Substitutions in an antibody Fv against a class I adenylate-forming enzyme

The most distinctive residue of the site was the valine that ends the target chain, just beyond a short, leucine-rich helix. The target was a class I adenylate-forming enzyme family protein from Pseudomonadota, possibly a single domain of it. All structures and outcomes here were computed, and none was confirmed by experiment.

Target sequence: MDANGLLHLRDRTSDMIISGGYNVYPREVEDALITHPAVLEVAVVGLPDDKWVEAVTAVVVLRAGQAATDVELIAHVAAGIASYKKPHRIVFAEAIPKTAVGKLDRKRLKAQLLV

Starting Fv: VH: QVQLTESGPGLVAPSQSLSITCTVSGFSLARSVIHWVRQPPGKGLEWLVVIFPEGGADYNSALKSRLSISKDNSKSQVFLKMNSLQTDDTAMYYCARRGLDAYWGQGTTLTVSS VL: DIELTQSPATLSVTPGDSVSLSCRASQSVSFLLHWYQQKSHESPRLLIKYTSQLESGIPSRFSGSGSGTDFTLSINSVETEDFGMYFCQQTYNLPLTFGGGTKLEIK

This is the structural model for those sequences.
């Protein structure tokens, strides 16, 4: 954490998630999810998990007035890319943190989800 | 399956130091995020500290000068030390595993009394 | 520090009533607001995570809503096992903070 009370990821991680012995790249999963018509924004992170070592976790902001279930979104990824790359969990959010230049802040999001 | 159990001395005198242990089972401590939270009698919850898988920690700044946290992954134990105890440190002390899900221990009572 | 203010402090209801508990944050906590239940002599139990997501094993009569600074826990048709304390918690910024609680008691 910094002196301003903001949560920050402590280690220098690659973007790659190692889940169940497979390499999973967040960008690939994000690109698959964003093609779903209900999805406005998405960020994918790996979180510690007893079963998978790292669980592929997608934080999704839905478009206003749209609905989708976690099952639908997981199936959408599995159909579009490989089944082992599908999210293990979907977290629905109203917003995802952004960097100073307006990009999604995956590292801060991961830190906030860890605690 | 997942279980966290706190243990500590129960009663200590003011100005002394304390060590409380959280013993865990049913999951890998090495891959887990563990918190300490306390609750004074009849009052709300106060977050104290978090320890991350790699051993780094973040402390409640109001208490940071008196707290330290460490762990021993091989023993599945997390240790909270608190120095310079005062009567208002009297509380139930909980350890908890947090991620997307939450698991709490049953807590251990600390009474600081002269 | 982000202060969470819960209201009402006490809510007296009859089993079968539907209720709403309020949590207001002193600044935006985005979606990172969670709800815990605590019964007498028990540790806290997570009910709702990330504003609106039901924790595994929690009955569907519990739901959460809100965003930013204003959040609501709703219980549809209160059951006798639901009486106790309810706390909100934010994980947006350090220190992590809890609300002061709402006591749900039998009328």
């Amino acid at each position: 954490m910094d002196a301003n009370g903001l949560l920050h990821l402590r280690d220098r991680t690659s973007d790659m998630i190692i889940s169940g012995g497979y390499n999973v790249y967040p960008r690939e999963v994000e690109d698959a999810l964003i093609t779903h018509p209900a999805v406005l924004e998405v960020a994918v992170v790996g979180l510690p998990d007893d079963k998978w070592v790292e669980a592929v976790t997608a934080v999704v902001v839905l478009r206003a007035g749209q609905a989708a279930t976690d099952v639908e979104l997981i199936a959408h990824v599995a159909a579009g890319i490989a089944s082992y790359k599908k999210p293990h969990r979907i977290v629905f959010a109203e917003a995802i943190p952004k960097t100073a230049v307006g990009k999604l802040d995956r590292k801060r999001l991961k830190a906030q989800l860890l605690v | 399956q997942v279980q966290l159990t706190e243990s500590g001395p129960g009663l200590v005198a003011p100005s002394q130091s304390l060590s409380i242990t959280c013993t865990v089972s049913g999951f890998s401590l090495a891959r887990s995020v563990i918190h300490w939270v306390r609750q004074p009698p009849g009052k709300g919850l106060e977050w104290l500290v978090v320890i991350f898988p790699e051993g780094g920690a973040d402390y409640n700044s109001a208490l940071k000068s008196r707290l330290s946290i460490s762990k021993d992954n091989s023993k599945s134990q997390v240790f909270l030390k608190m120095n310079s105890l005062q009567t208002d440190d009297t509380a139930m002390y909980y350890c908890a595993r947090r991620g997307l899900d939450a698991y709490w221990g049953q807590g251990t009572t600390l009474t600081v009394s002269s | 520090d982000i202060e969470l203010t819960q209201s009402p402090a006490t809510l007296s209801v009859t089993p079968g009533d539907s209720v709403s508990l309020s949590c207001r944050a002193s600044q935006s906590v985005s979606f990172l607001l969670h709800w815990y239940q605590q019964k007498s002599h028990e540790s806290p139990r997570l009910l709702i995570k990330y504003t609106s997501q039901l924790e595994s094993g929690i009955p569907s009569r519990f739901s959460g809503s809100g965003s930013g600074t204003d959040f609501t826990l709703s219980i549809n048709s209160v059951e006798t096992e639901d009486f106790g304390m309810y706390f909100c918690q934010q994980t947006y910024n350090l220190p992590l903070t809890f609300g002061g609680g709402t006591k749900l008691e039998i009328k």

Numbering runs sequentially along each chain, without an antibody numbering scheme. Antibody residues are marked heavy or light, and all others belong to the target.

In the starting model, Val115 was surrounded by heavy His35, Phe52 and Arg98 and light Thr91 and Leu96. Light Phe31 and Tyr50 covered a hydrophobic patch around Val91, and heavy Arg97 formed a salt bridge with Asp50. Each mutant was made from the parent sequence, meaning the best design up to that point.

Benchmarked against the parent sequence, the mutant with heavy D58E in CDR-H2 and light F31Y in CDR-L1 ranked about equally for predicted binding. The longer acid left Met1 and hydrogen-bonded to His8. The tyrosine kept Val91 and Ala93 but lost Val59 and Leu109, perhaps because its hydroxyl suited that nonpolar surface poorly. Light-chain contacts with Val115 and Gln112 also lapsed. Gains may have offset losses, and neither substitution was kept.

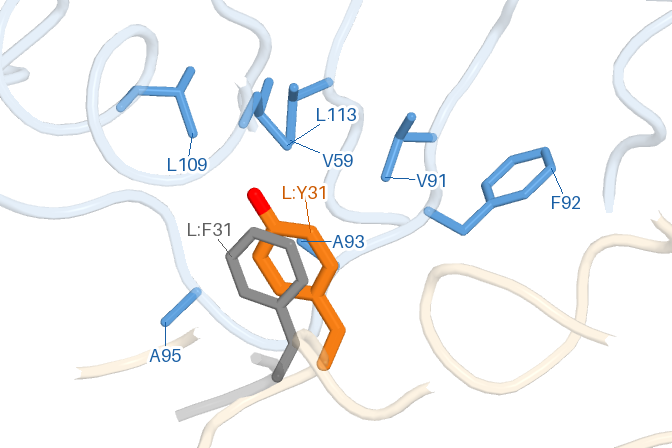
Light F31Y beside Val59, Val91, Ala93 and Leu109, with the old side chain gray, the new one orange and target residues blue. The close-ups each come from a single predicted structure, whose polar contacts are dashed; the text follows the consensus of the predictions, so the two can differ.

After heavy D58I and light S30E, in CDR-L1, the predicted affinity was far lower. The isoleucine lay against His8 instead of Met1, while the glutamate, like the serine, only grazed Ala95. Heavy Arg98 even gained a hydrogen bond to the Val115 backbone, and heavy Asp101 a salt bridge with Arg89. The contacts did not explain so large a drop, and both substitutions were discarded.

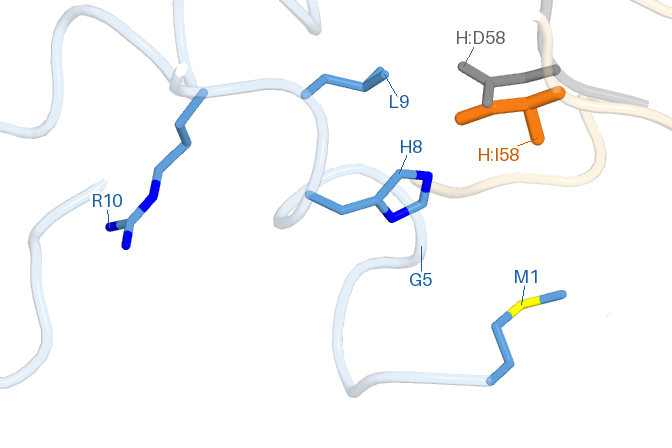
Heavy D58I near Met1, His8 and Arg10.

The effect of heavy G56D in CDR-H2 and light Y92F in CDR-L3 on predicted binding, judged against the parent sequence, was an improvement. The glycine had made no stable contact, whereas the aspartate formed salt bridges with Arg10 and Arg12. Light residue 92 kept its hydrogen bond to Gln112, which used the backbone and needed no hydroxyl. Charge pairing was the likelier source of the gain, though this mutant could not separate the two. Both entered the parent sequence.

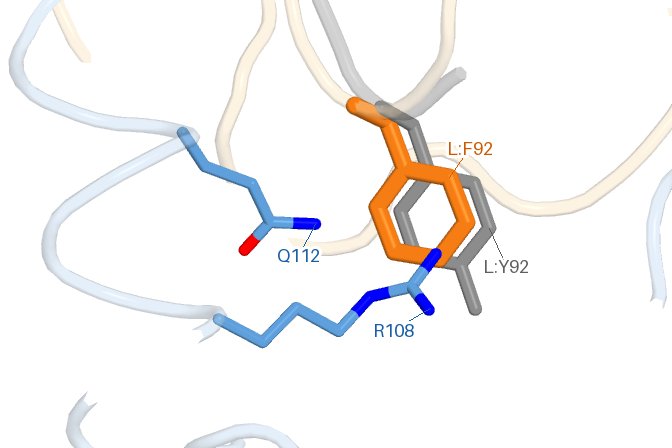
Light Y92F with Arg108 and Gln112.

Compared with this parent, the mutant with light F31I and light N93M, in CDR-L3, ranked lower for predicted binding. The phenyl ring had spanned Val91, Ala93, Leu109 and Leu113, but the shorter, branched isoleucine reached only Ala93. Methionine could not replace the asparagine's hydrogen bond to Arg108, and heavy Asp56 and Asp58 lost their salt bridges with Arg10. Any of these losses could have contributed, and the pair was dropped.

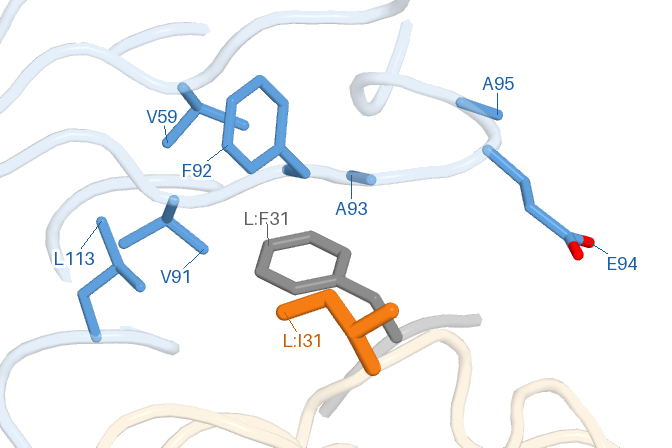
Light F31I facing Val91, Ala93 and Leu113.

After heavy A57Q in CDR-H2, the predicted affinity was about the same. The alanine had brushed Arg10, and the glutamine found no lasting partner. Heavy Asp58 lost its salt bridge with Arg10, while heavy Gly99 and light Tyr50 gained hydrogen bonds to the backbone of Leu114 and Leu113, respectively. The side chain itself seemed to matter little, and alanine stayed.

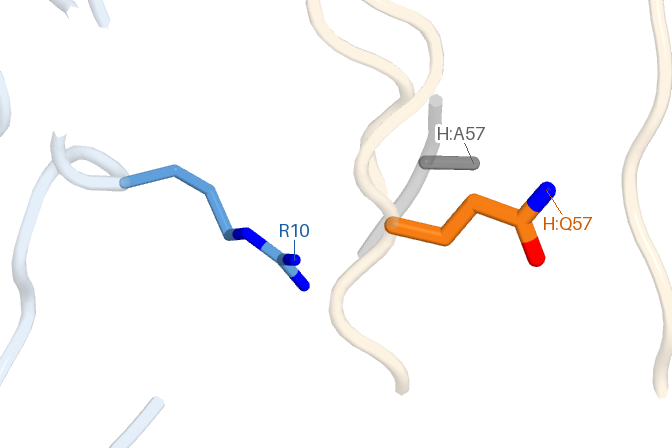
Heavy A57Q near Arg10.

The effect of heavy G99S in CDR-H3 and light F92N on predicted binding was a reduction. The glycine had lightly touched Leu113 and Leu114, and the serine made equally faint contact with Pro48. The asparagine still hydrogen-bonded to Gln112, though the bond was no longer the backbone one. Losing that bond or the aromatic ring may have mattered, but the cause could not be isolated. Neither substitution was retained.

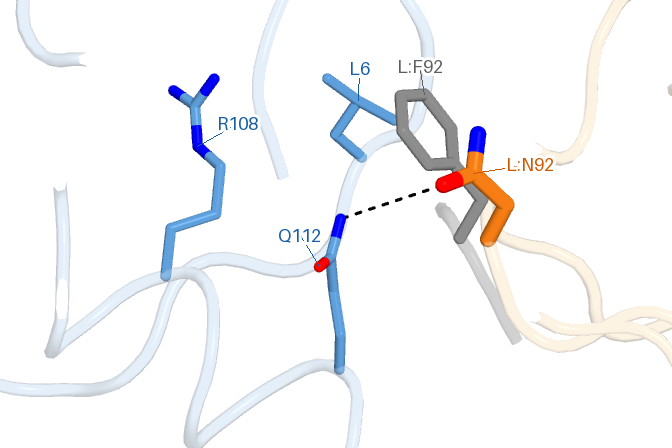
Light F92N with Leu6, Arg108 and Gln112.

Benchmarked against the parent sequence, heavy H35S in CDR-H1 ranked about equally for predicted binding. Histidine had packed against Val115 and hydrogen-bonded to its backbone, and the small serine did neither. Heavy Phe52 picked up Leu9, and the bonds from heavy Gly99 and light Tyr50 to the helix backbone reappeared, possibly compensating. The histidine looked dispensable but remained in the parent.

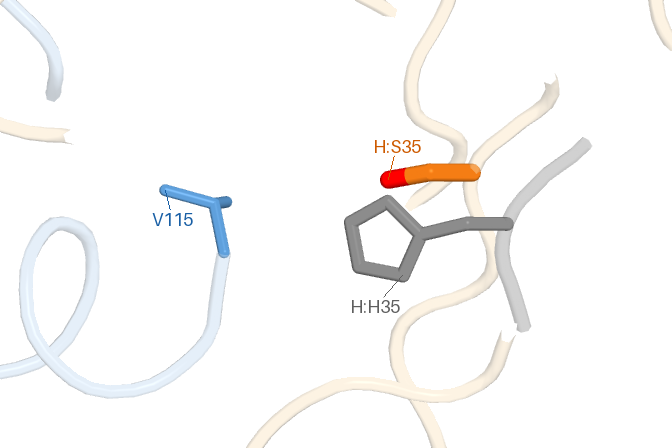
Heavy H35S beside Val115.

After heavy G99R, the predicted affinity was essentially unchanged. Where glycine had only skimmed the helix, arginine reached Pro48 and formed a salt bridge with Asp50. The charges matched, but the cost of ordering and desolvating a long side chain may have cancelled the benefit. Glycine was kept.

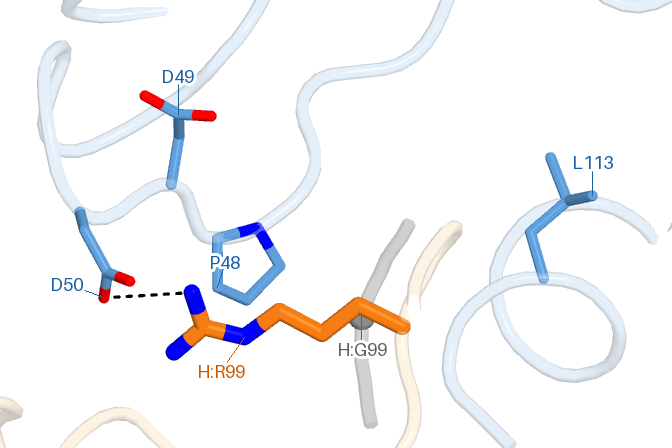
Heavy G99R with Pro48, Asp50 and Leu113.

The effect of light F92Y on predicted binding, judged against the parent sequence, was neutral. Restoring the original tyrosine left the backbone hydrogen bond to Gln112 intact. Because either ring served, this reversion pointed to heavy G56D as the source of the earlier gain. Phenylalanine stayed.

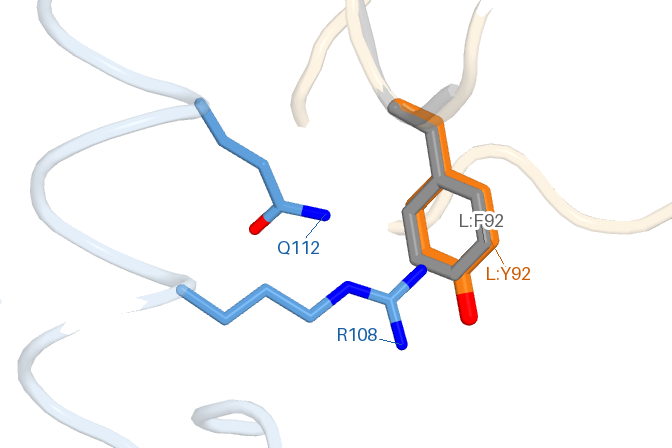
Light F92Y with Arg108 and Gln112.

Set against the parent sequence, light L32F in CDR-L1 ranked higher for predicted binding. Leucine had packed against Gln112 alone, whereas phenylalanine also reached Pro97 and Leu113. Neighboring light Phe31 exchanged Leu109 for Pro97, and heavy Leu100 gained Val91. The broader ring probably filled nonpolar space between the proline and the helix that leucine had left open. The substitution was carried forward.

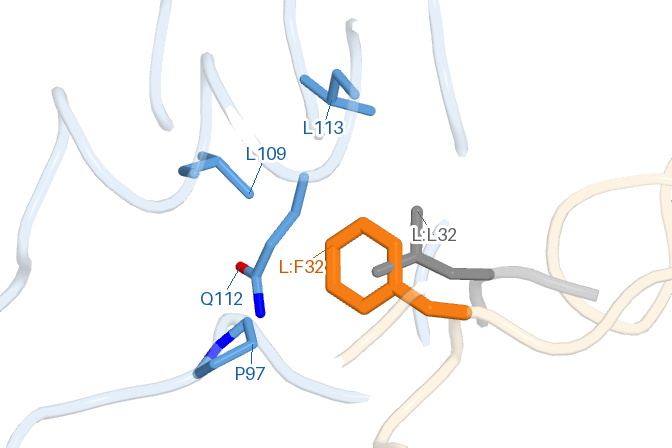
Light L32F among Pro97, Leu109, Gln112 and Leu113.

After heavy V50T in CDR-H2 and heavy L100D in CDR-H3, the predicted affinity was about the same. Threonine lost the valine's marginal contact with Val115. Aspartate gave up the leucine's packing against Leu47, Arg89 and Val91 in return for a salt bridge with Arg89. Charge pairing may have roughly repaid the lost burial, although the second substitution blurred the comparison. The parent was unchanged.

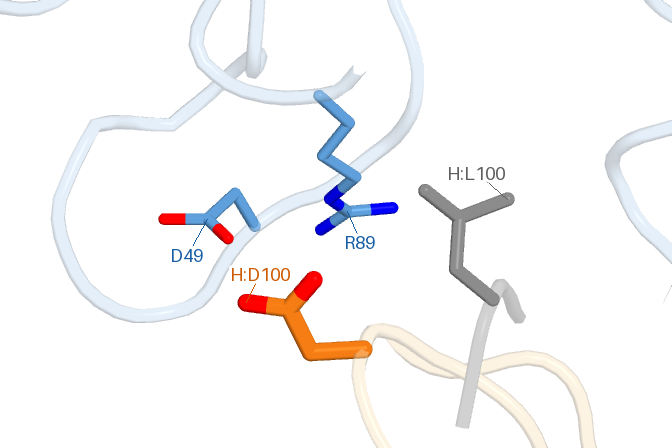
Heavy L100D near Asp49 and Arg89, with the old binder laid onto the new pose.

The effect of heavy L100F on predicted binding was an improvement. Phenylalanine met the same strand residues as leucine, Leu47, Arg89 and Val91, but a flat ring could plausibly cover them more fully and lie along the arginine. Heavy Gly99 also gained the backbone hydrogen bond with Leu114, although that bond had appeared in neutral mutants too. This mutant became the parent sequence.

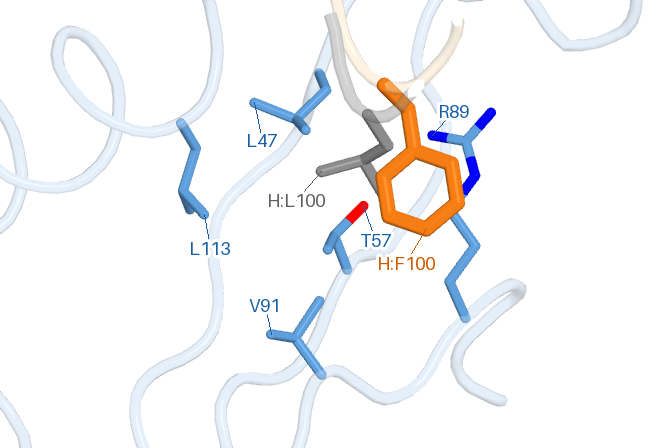
Heavy L100F against Leu47, Arg89 and Val91.

Benchmarked against the new parent, light N93S ranked about equally for predicted binding. Serine lost the hydrogen bond to Arg108 and settled against Asn4, while heavy Asp58 gained a bond to His8. The Arg108 bond thus seemed replaceable, which cast more suspicion on light F31I in the earlier pairing with light N93M. Asparagine was retained.

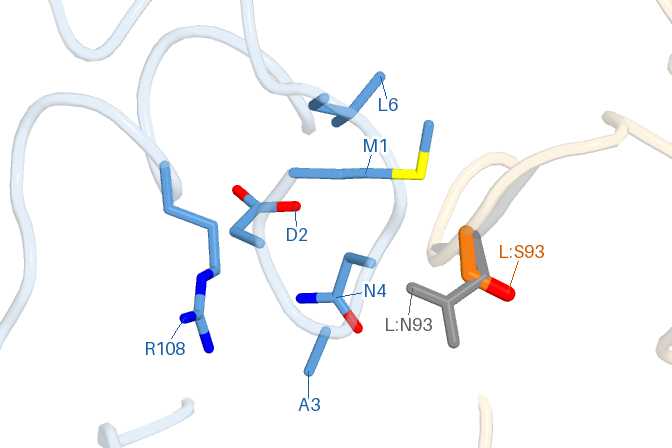
Light N93S near Asn4 and Arg108.

After heavy R31E in CDR-H1, the predicted affinity was lower. Arginine had only brushed Pro48 and Val53, and glutamate only brushed Arg12. The losses lay elsewhere: heavy Val33 and Gly99 let go of Leu114, and heavy Phe52 moved from Leu9 to Arg10. Reversing a charge near the loop bearing Asp50 may have shifted the heavy chain's fit. The substitution was rejected.

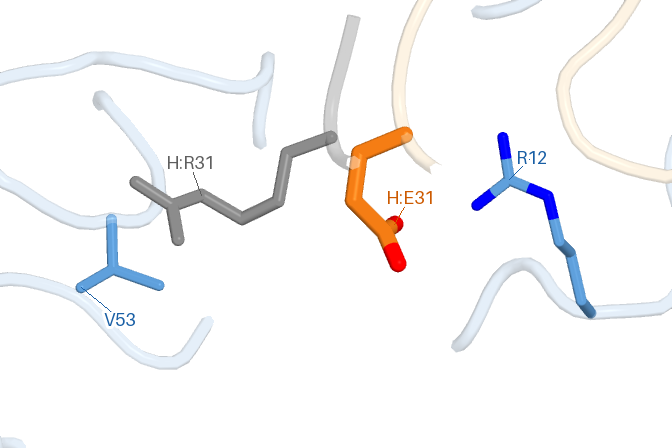
Heavy R31E with Arg12 and Val53.

The effect of light L96G in CDR-L3 on predicted binding was a reduction. Leucine had packed against Val115, and glycine had no side chain to do so. The hydrogen bonds from heavy His35 to Val115 and heavy Gly99 to Leu114 also disappeared. Removing one wall of the pocket probably loosened the whole end of the target chain, and leucine stayed.

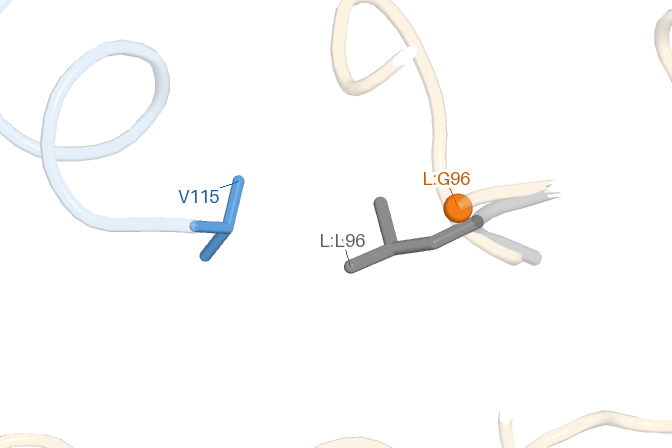
Light L96G beside Val115.

Compared with the parent sequence, heavy F52M in CDR-H2 ranked about equally for predicted binding. The ring had packed against Leu9 and Val115, while methionine made only glancing contact with these and Leu114. This side of the pocket apparently tolerated a looser hydrophobic side chain. The substitution was not adopted.

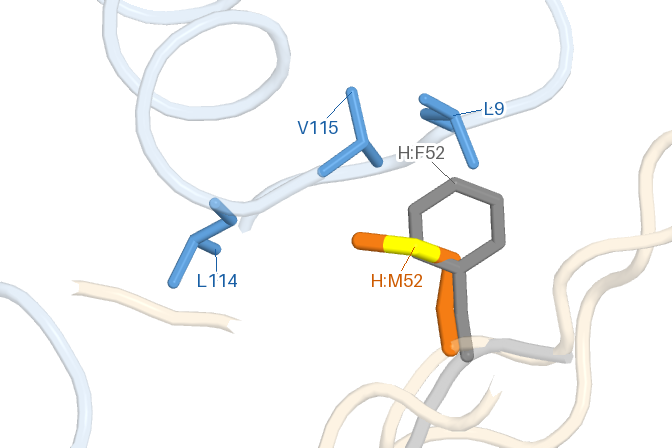
Heavy F52M with Leu9, Leu114 and Val115.

After heavy F100Y, the predicted affinity was about the same. Tyrosine held on to Leu47 and Arg89 but lost Val91, and heavy Arg31 gained contact with Val53. The ring seemed to be the useful part, with the hydroxyl adding no net benefit. Phenylalanine remained.

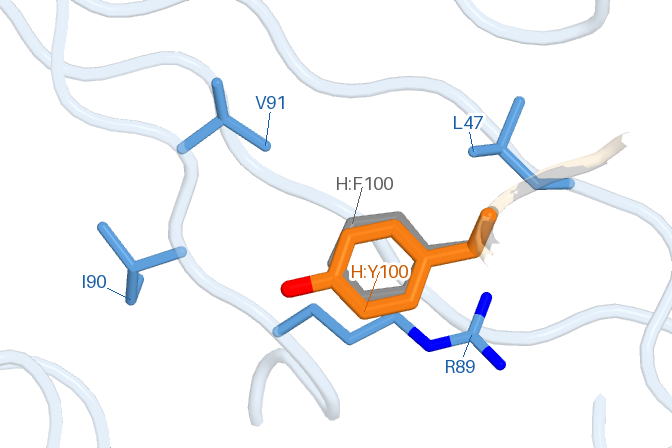
Heavy F100Y with Leu47, Arg89 and Val91.

The effect of heavy F100N on predicted binding was a reduction. Asparagine touched and hydrogen-bonded to Arg89 but abandoned Leu47 and Val91, and contacts with Leu9, Leu113 and Leu114 were lost elsewhere. A small polar group evidently could not replace the ring. This was consistent with the aspartate mutant, which had matched only the lower-ranked leucine. The parent was kept.

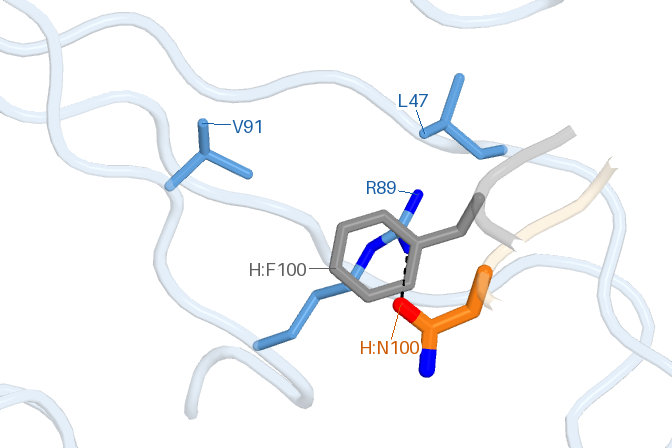
Heavy F100N near Leu47, Arg89 and Val91.

The best design overall carried heavy G56D and L100F with light L32F and Y92F. It ranked far above the starting Fv for predicted binding, and its interface was modelled with confidence.

Final Fv: VH: QVQLTESGPGLVAPSQSLSITCTVSGFSLARSVIHWVRQPPGKGLEWLVVIFPEGDADYNSALKSRLSISKDNSKSQVFLKMNSLQTDDTAMYYCARRGFDAYWGQGTTLTVSS VL: DIELTQSPATLSVTPGDSVSLSCRASQSVSFFLHWYQQKSHESPRLLIKYTSQLESGIPSRFSGSGSGTDFTLSINSVETEDFGMYFCQQTFNLPLTFGGGTKLEIK

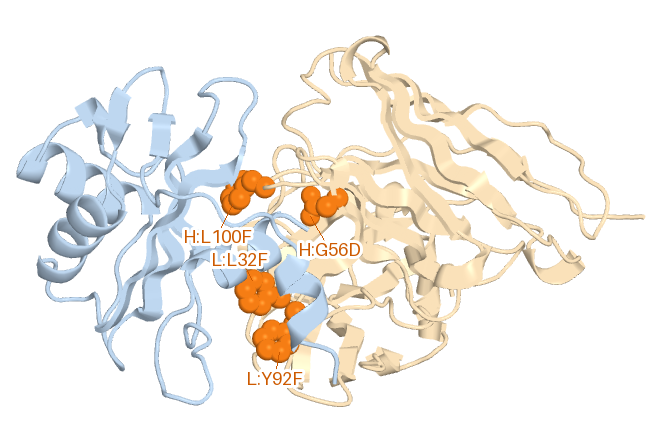
The final complex, with the target pale blue, the binder pale orange and side chains that differ from the start as orange spheres.

The predictions favored a binder that enclosed Val115 and laid aromatic rings over the nonpolar surface beside it. In the pocket, the hydrophobic bulk of light Leu96 mattered, while heavy His35 and Phe52 each tolerated a replacement. Heavy position 100 did best with phenylalanine or tyrosine against Leu47 and Arg89, and light position 32 with phenylalanine against Pro97, Gln112 and Leu113. Light Phe31 covered Val91 and Ala93, and either phenylalanine or tyrosine at light 92 preserved the backbone bond to Gln112.

Around that core, the predictions favored an acidic CDR-H2 facing Arg10 and Arg12. Heavy Asp56 made those salt bridges when introduced, although in the final model the steady one joined heavy Glu54 to Arg12. Heavy Arg97 paired with Asp50 in both the starting and final models, but a further arginine at heavy 99 added nothing.

The substitutions to avoid were glycine at light 96, asparagine at heavy 100 and glutamate at heavy 31. Three pairs were also disfavored, with the blame unresolved: light F31I with N93M, heavy G99S with light F92N and, most strongly, heavy D58I with light S30E.